Designing a minibinder for an SRPBCC family protein

The target is an SRPBCC family protein from Actinomycetota.

Target sequence: MTRQEASSVVDLPVEHVYARLSAVEEWPRFLTGVRTVRRTSFERFVFTVTGGVDGPGRTRDVEVAVGHHPKEHRIAWHALAGPAFDGELRMAEAGPGHTRVALTLVAEPAGFLAGVSEMVGATSPAAVLDVQRLEELLTTPAG

Starting binder sequence: SNNINFKALESKYPDVAEVVEALKKGYSKKEVKKIMKKHLKKDMKEMGVSKEEADLILFQFLGQYPKIKYLVQNQ

Modelled complex:
Amino acid sequence: MTRQEASSVVDLPVEHVYARLSAVEEWPRFLTGVRTVRRTSFERFVFTVTGGVDGPGRTRDVEVAVGHHPKEHRIAWHALAGPAFDGELRMAEAGPGHTRVALTLVAEPAGFLAGVSEMVGATSPAAVLDVQRLEELLTTPAG
Amino acid sequence: SNNINFKALESKYPDVAEVVEALKKGYSKKEVKKIMKKHLKKDMKEMGVSKEEADLILFQFLGQYPKIKYLVQNQ
Repeated sequence: MTRQEASSVVDLPVEHVYARLSAVEEWPRFLTGVRTVRRTSFERFVFTVTGGVDGPGRTRDVEVAVGHHPKEHRIAWHALAGPAFDGELRMAEAGPGHTRVALTLVAEPAGFLAGVSEMVGATSPAAVLDVQRLEELLTTPAG
Repeated sequence: SNNINFKALESKYPDVAEVVEALKKGYSKKEVKKIMKKHLKKDMKEMGVSKEEADLILFQFLGQYPKIKYLVQNQ
């Protein structure tokens, strides 16, 4: 199990960022390897994920519980069964009108890239790219 | 101190072994890069690794190449 973290500061108020990121069905737009998200109940979703040990042409459905913690500006999720597919978004004010968004991912080790990442001691490329896409999403008008 | 156990790493990630062996044998930076690209292409085809992820990790490795080579050769 590998815990990977990345963060960035966005030029938006924390309540705005939290409201935008609470829309879990929009997460495929920034989370690497997540193709679609469908709500099944208030706190339950089915994520269609690609890649991993089954290869890029294979998909699987993962039932995910998502916890919203508005007073902490935190959203956390975990797979209800199967391999780890867990994570957390934390949002904190970083000056007036600015928010630090921190993404934490917990994943099973996979592939050559994961081994090189441990060798160099780097932040996981997936988490870094996810945060970059998240920034782009937040600076684009809501759809 | 920060101590990478390359033997354990190779056991957990078997494809890393070819890179570690090349470093032990004194392969050039260019030759090691070619080996890494081969494995990253396999990751892209089989594991869903994006080109952007592959490019980033390759950049990070090459930026630390002298350090990593030293650690491998002196373990």

All structures and effects described here come from computation and remain unverified by experiment.

We begin with K12Y+V16I+Q60R, which is predicted to lower binding. In the starting binder, K12 forms a salt bridge with target E118, V16 rests on target F112, G115 and M119, and Q60 only grazes the target. The variant has no reliable bound pose. Tyrosine cannot keep the salt bridge, which may matter, but the three substitutions are not tested separately. The start remains our working design.

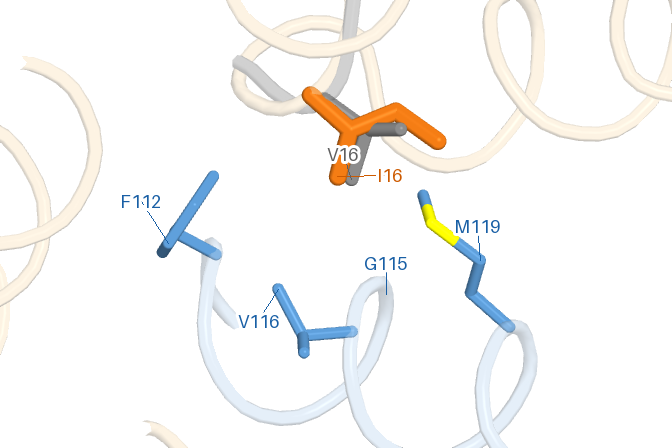
V16I on the earlier pose near target F112, G115 and M119, with the old side chain gray, the new one orange and target residues blue. Here and below, any dashes link polar atoms that lie close in one sampled model; some don't hold up in repeat predictions, and the text doesn't count them.

The short version for L40F+A54Y: worse predicted binding. Binder L40, in helix 3, lies against target F112 and L113, and A54, in helix 4, just reaches the same L113. Two aromatic rings may crowd this spot, although the variant's placement is too uncertain to confirm it. Neither is kept.

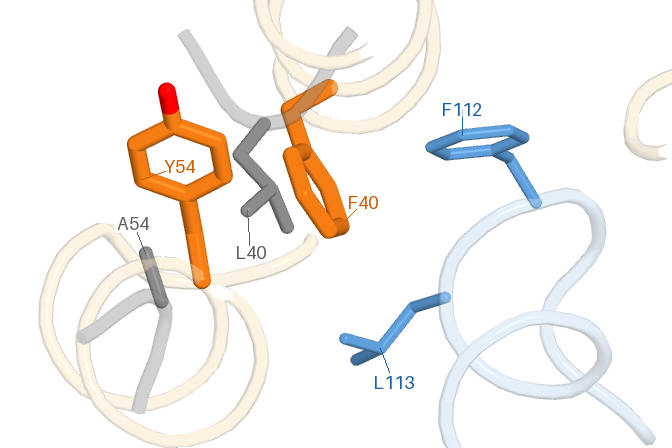
L40F+A54Y beside target F112 and L113.

The K45E+Q64R variant is expected to bind on par with the working design. Binder loop position 45 has no stable contact with either charge. At 64, arginine still touches target V120 but gives up glutamine's hydrogen bond to its backbone. Binder Q60 gains a bond to the backbone of target T123, perhaps compensating. The working design stands.

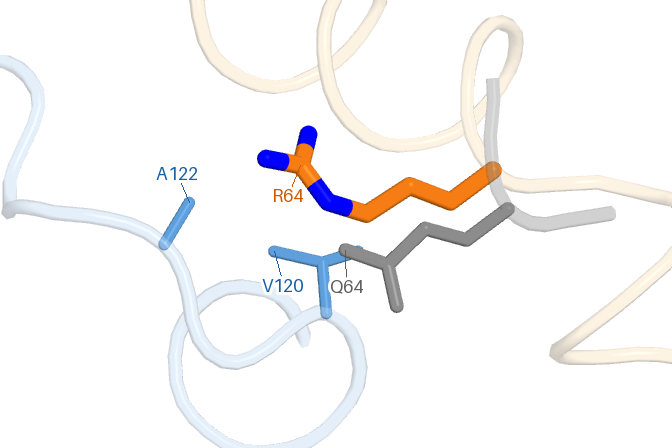
Q64R near target V120 and A122.

Next comes L9I+M44V, and the predicted call is no effect on binding. In binder helix 1, isoleucine keeps leucine's contacts with target E118 and M119 and adds G115, as suits a similar hydrophobic shape. V44 brushes target P56, where methionine made no steady contact. Meanwhile binder M47 leaves target A110 and binder I68 leaves target M119. We keep neither substitution.

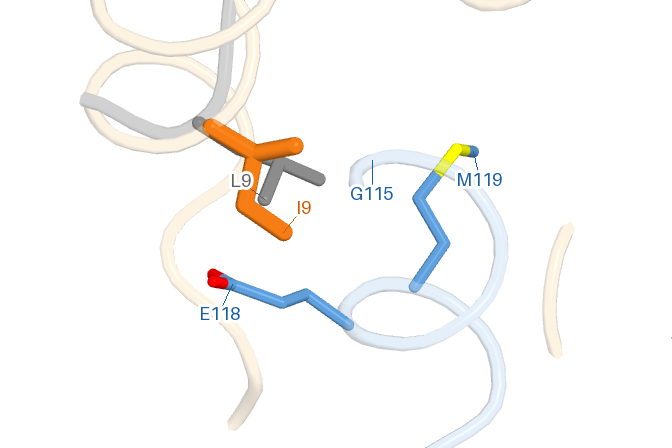
L9I near target G115, E118 and M119, with the old binder laid onto the new pose.

Here M47T+E53M+L56M lowers predicted binding. All three original residues touch the target: loop residue M47 at A110, E53 at P125, A126 and L129, and L56 at P125 and V128. Changing them together leaves no dependable pose, so we cannot tell which loss matters, and we set the variant aside.

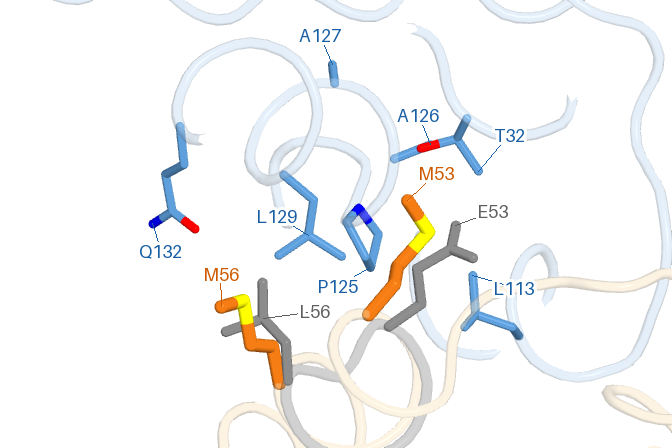
E53M+L56M on the earlier pose near target P125, A126 and L129.

For F6Q+M47Y, the short version is no expected change. Replacing the binder's F6 with polar glutamine removes a hydrophobic contact with target M119, and binder I4 loses that contact too. Y47 keeps target A110, adds G111 and makes a backbone-to-backbone hydrogen bond with G52. Gain and loss may cancel, and the working design stays.

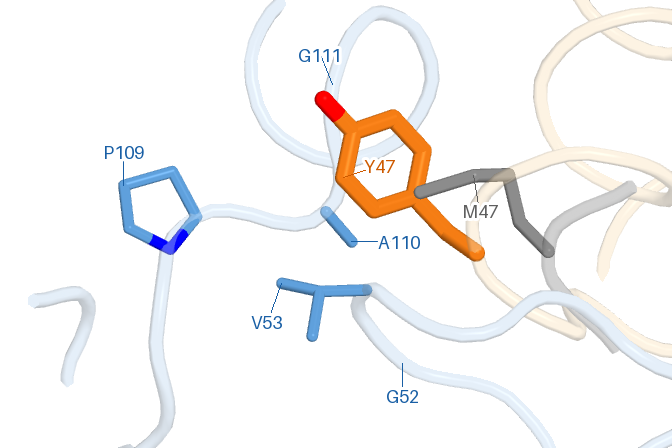
M47Y near target G52, A110 and G111.

The L40K+G48L variant is predicted to bind far more weakly than the working design. Lysine puts a charge where leucine met the hydrophobic target residues F112 and L113. Leucine at 48 replaces a flexible loop glycine lying close to target G51 and G52. Either could be costly, and the model offers no trustworthy pose to decide between them. Both are dropped.

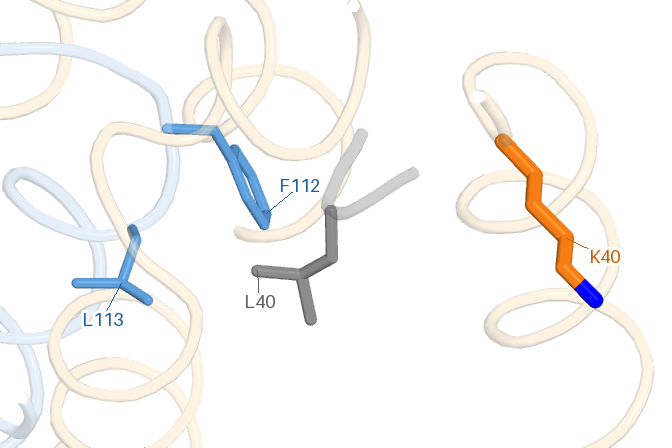
L40K on the earlier pose beside target F112 and L113.

We turn to I4V+D15E+F61L, where the predicted call is enhanced binding. Binder positions 4 and 15 keep their target partners, M119 and F112 respectively. In helix 4, F61 lay on target V116, M119 and V120, whereas L61 meets L113, V116 and P125. The whole binder shifts, and its Y13 gains a hydrogen bond to target T2, while its F6 leaves target M119. The smaller leucine may let the helix settle differently, though its effect is not isolated. This becomes the working design.

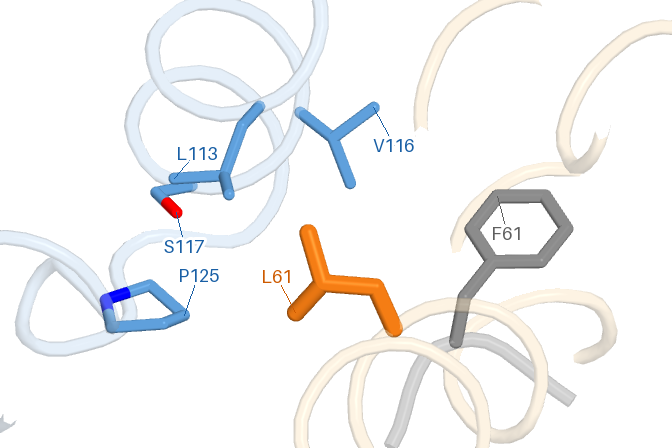
F61L near target L113, V116 and P125, with the old binder laid onto the new pose.

Here Q64W+I68L is expected to raise binding. In the shifted pose, binder Q64 hardly reaches target V120, but tryptophan spreads across V116, S117, V120, A122 and P125. One turn along helix 4, L68 extends isoleucine's contact with target M119 to V116 and V120. Binder F6 and V20 also pick up target M119, although the bond to target T2 goes. Covering more of this largely nonpolar surface plausibly explains the gain, and both substitutions are carried forward.

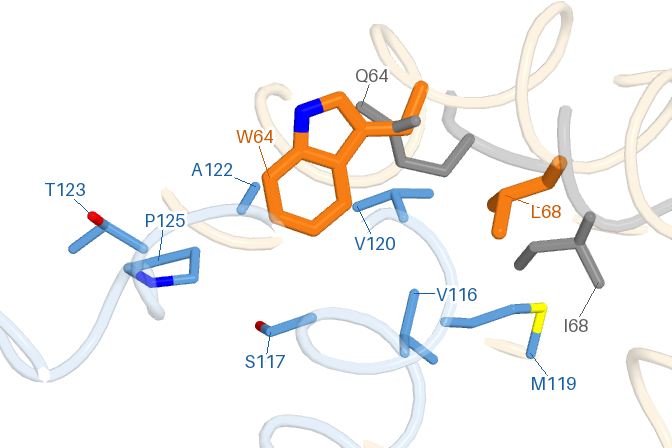
Q64W+I68L near target V116, S117, M119, V120, A122 and P125.

In short, K67W+L68I means worse modelled binding. Binder K67 touches target V120 and hydrogen-bonds to its backbone, and tryptophan retains only the touch. Isoleucine at 68 holds target V116 and M119 but loses V120. Both substitutions thus loosen the hold on one target residue, a reasonable explanation for the decline. We keep K67 and L68.

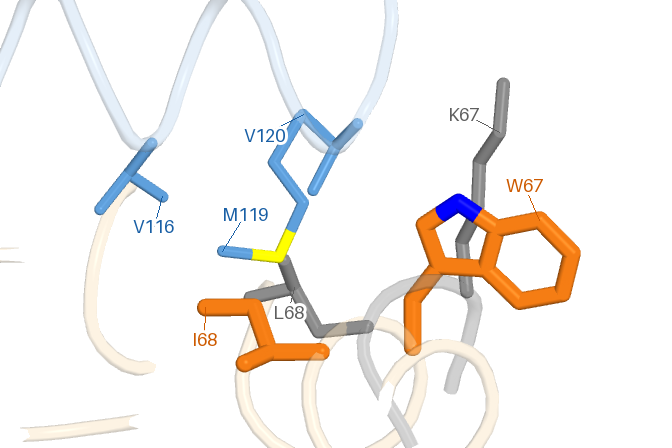
K67W+L68I near target V116, M119 and V120.

The E15L+M36W variant is expected to show much weaker binding than the working design. Binder E15, in helix 2, and M36, in helix 3, both flank target F112, with E15 also touching G111. Tryptophan may be too large here, or removing the acid may hurt, but the variant has no credible pose to inspect. It is discarded.

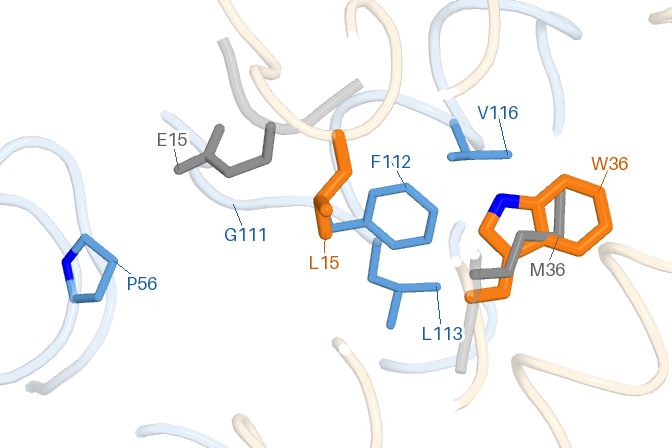
E15L+M36W on the earlier pose near target G111, F112 and V116.

With V16H+W64Y, the predicted call is essentially unchanged binding. Binder position 16 trades target G115 and M119 for F112, and tyrosine at 64 retains only target V120 and A122. The pose moves, breaking the salt bridge from binder K12 to target E118 while bringing binder L9 onto target F112 and G115. The contacts do not clearly explain why these losses are tolerated. The working design is retained.

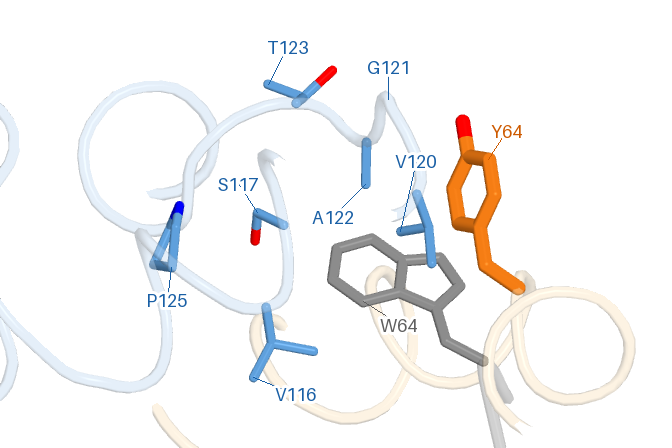
W64Y near target V116, V120, A122 and P125.

Here E46K+L68P sharply lowers predicted binding, and no convincing pose remains. Binder E46 hydrogen-bonds to the backbone of target G51 and G57 and rests on P56, and lysine reverses its charge. Proline at 68 probably distorts helix 4 where leucine covered target V116, M119 and V120. Either could account for the drop, and neither is adopted.

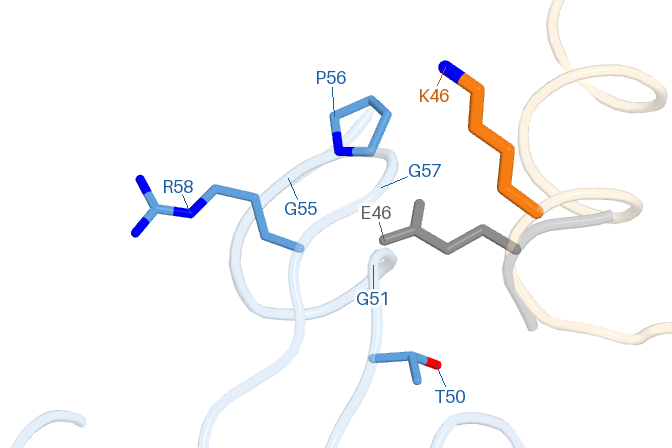
E46K near target G51, P56 and G57.

The short version for K42F+D43N+L61A is a prediction of weaker binding. Binder position 42 only skims target P56 before and after. N43 preserves aspartate's hydrogen bonds to the backbone of target F112 and L113, but loses its packing against F112, and a neutral amide is generally a weaker acceptor than a carboxylate. Alanine at 61 scarcely reaches target L113, which leucine contacted. These two changes are the likelier causes, and the working design stays.

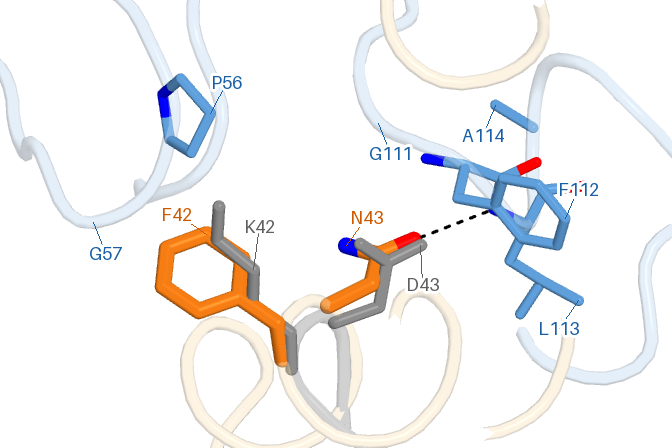
K42F+D43N near target P56, G111, F112 and L113.

The A54F+L56F variant is predicted to bind more strongly than the working design. Neither binder position has a steady target contact beforehand, and F54 still has none. F56, however, reaches from helix 4 to target V128 and Q132. Binder E46 also gains a salt bridge with target R35, while binder L40 leaves target L113. The added reach of F56 is the simplest explanation, though F54 could act indirectly. Both join the working design.

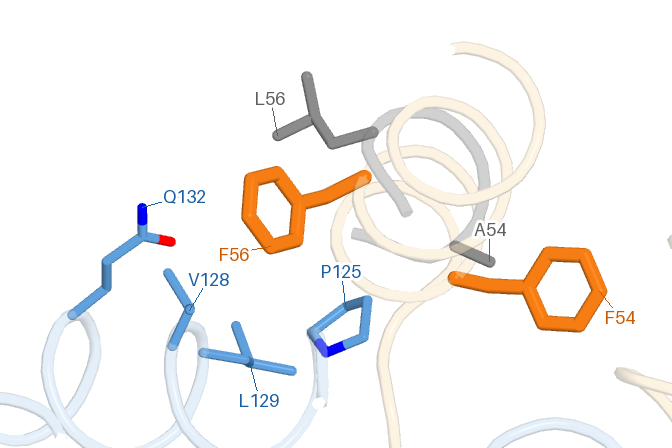
A54F+L56F near target V128, L129 and Q132.

Now consider E15D+K42M, for which the predicted call is enhanced binding. The restored, shorter D15 keeps target F112 and loses G111. M42, like the lysine before it, just brushes target P56, and binder K45 gains a contact with target G57. These small differences do not readily explain the improvement. Both substitutions are kept.

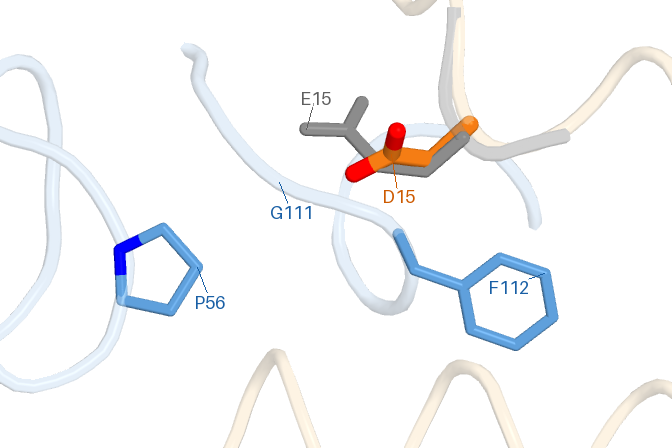
E15D near target G111 and F112.

That variant is the best design overall, predicted to bind far better than the start and with a confidently modelled interface. Its net substitutions are I4V+K42M+A54F+L56F+F61L+Q64W+I68L.

Final binder sequence: SNNVNFKALESKYPDVAEVVEALKKGYSKKEVKKIMKKHLKMDMKEMGVSKEEFDFILFQLLGWYPKLKYLVQNQ

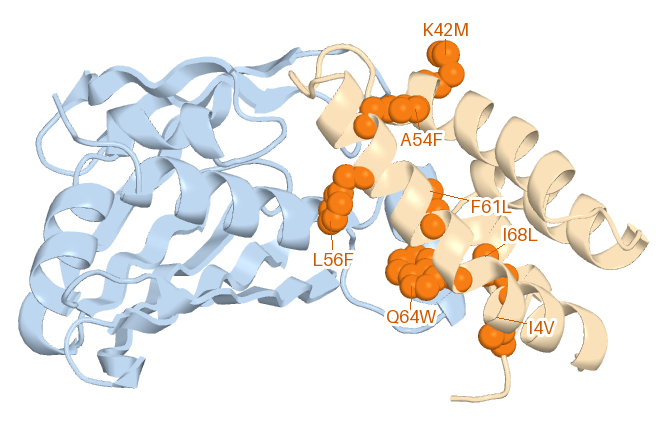
The final complex, with the target pale blue, the binder pale orange and side chains that differ from the start as orange spheres.

The predictions favor a binder that wraps the target's hydrophobic helix from F112 to V120 and continues onto P125, V128 and Q132. Binder helix 4 does much of this, with an aromatic ring at 56, aliphatic side chains at 57, 61 and 68, and a large aromatic at 64. From the other side, binder F6, L9, V16 and V20 cover target M119, while D15, V19, M36 and H39 surround target F112.

The favored polar groups border this core. Binder D43 bonds to the backbone of target F112 and L113, K67 to the backbone of target V120, and K12 and Y13 to target E118. Binder E53 pairs with target R133, and the loop from 45 to 48 adds hydrogen bonds of its own.

The predictions argue against a charge or a ring at binder position 40, tryptophan at 36 or 67, bulk at 48, charge reversal at 46, alanine at 61 and proline in helix 4. Since every step changes several residues together, these cautions are inferences about combinations, and any one substitution may be tolerated alone.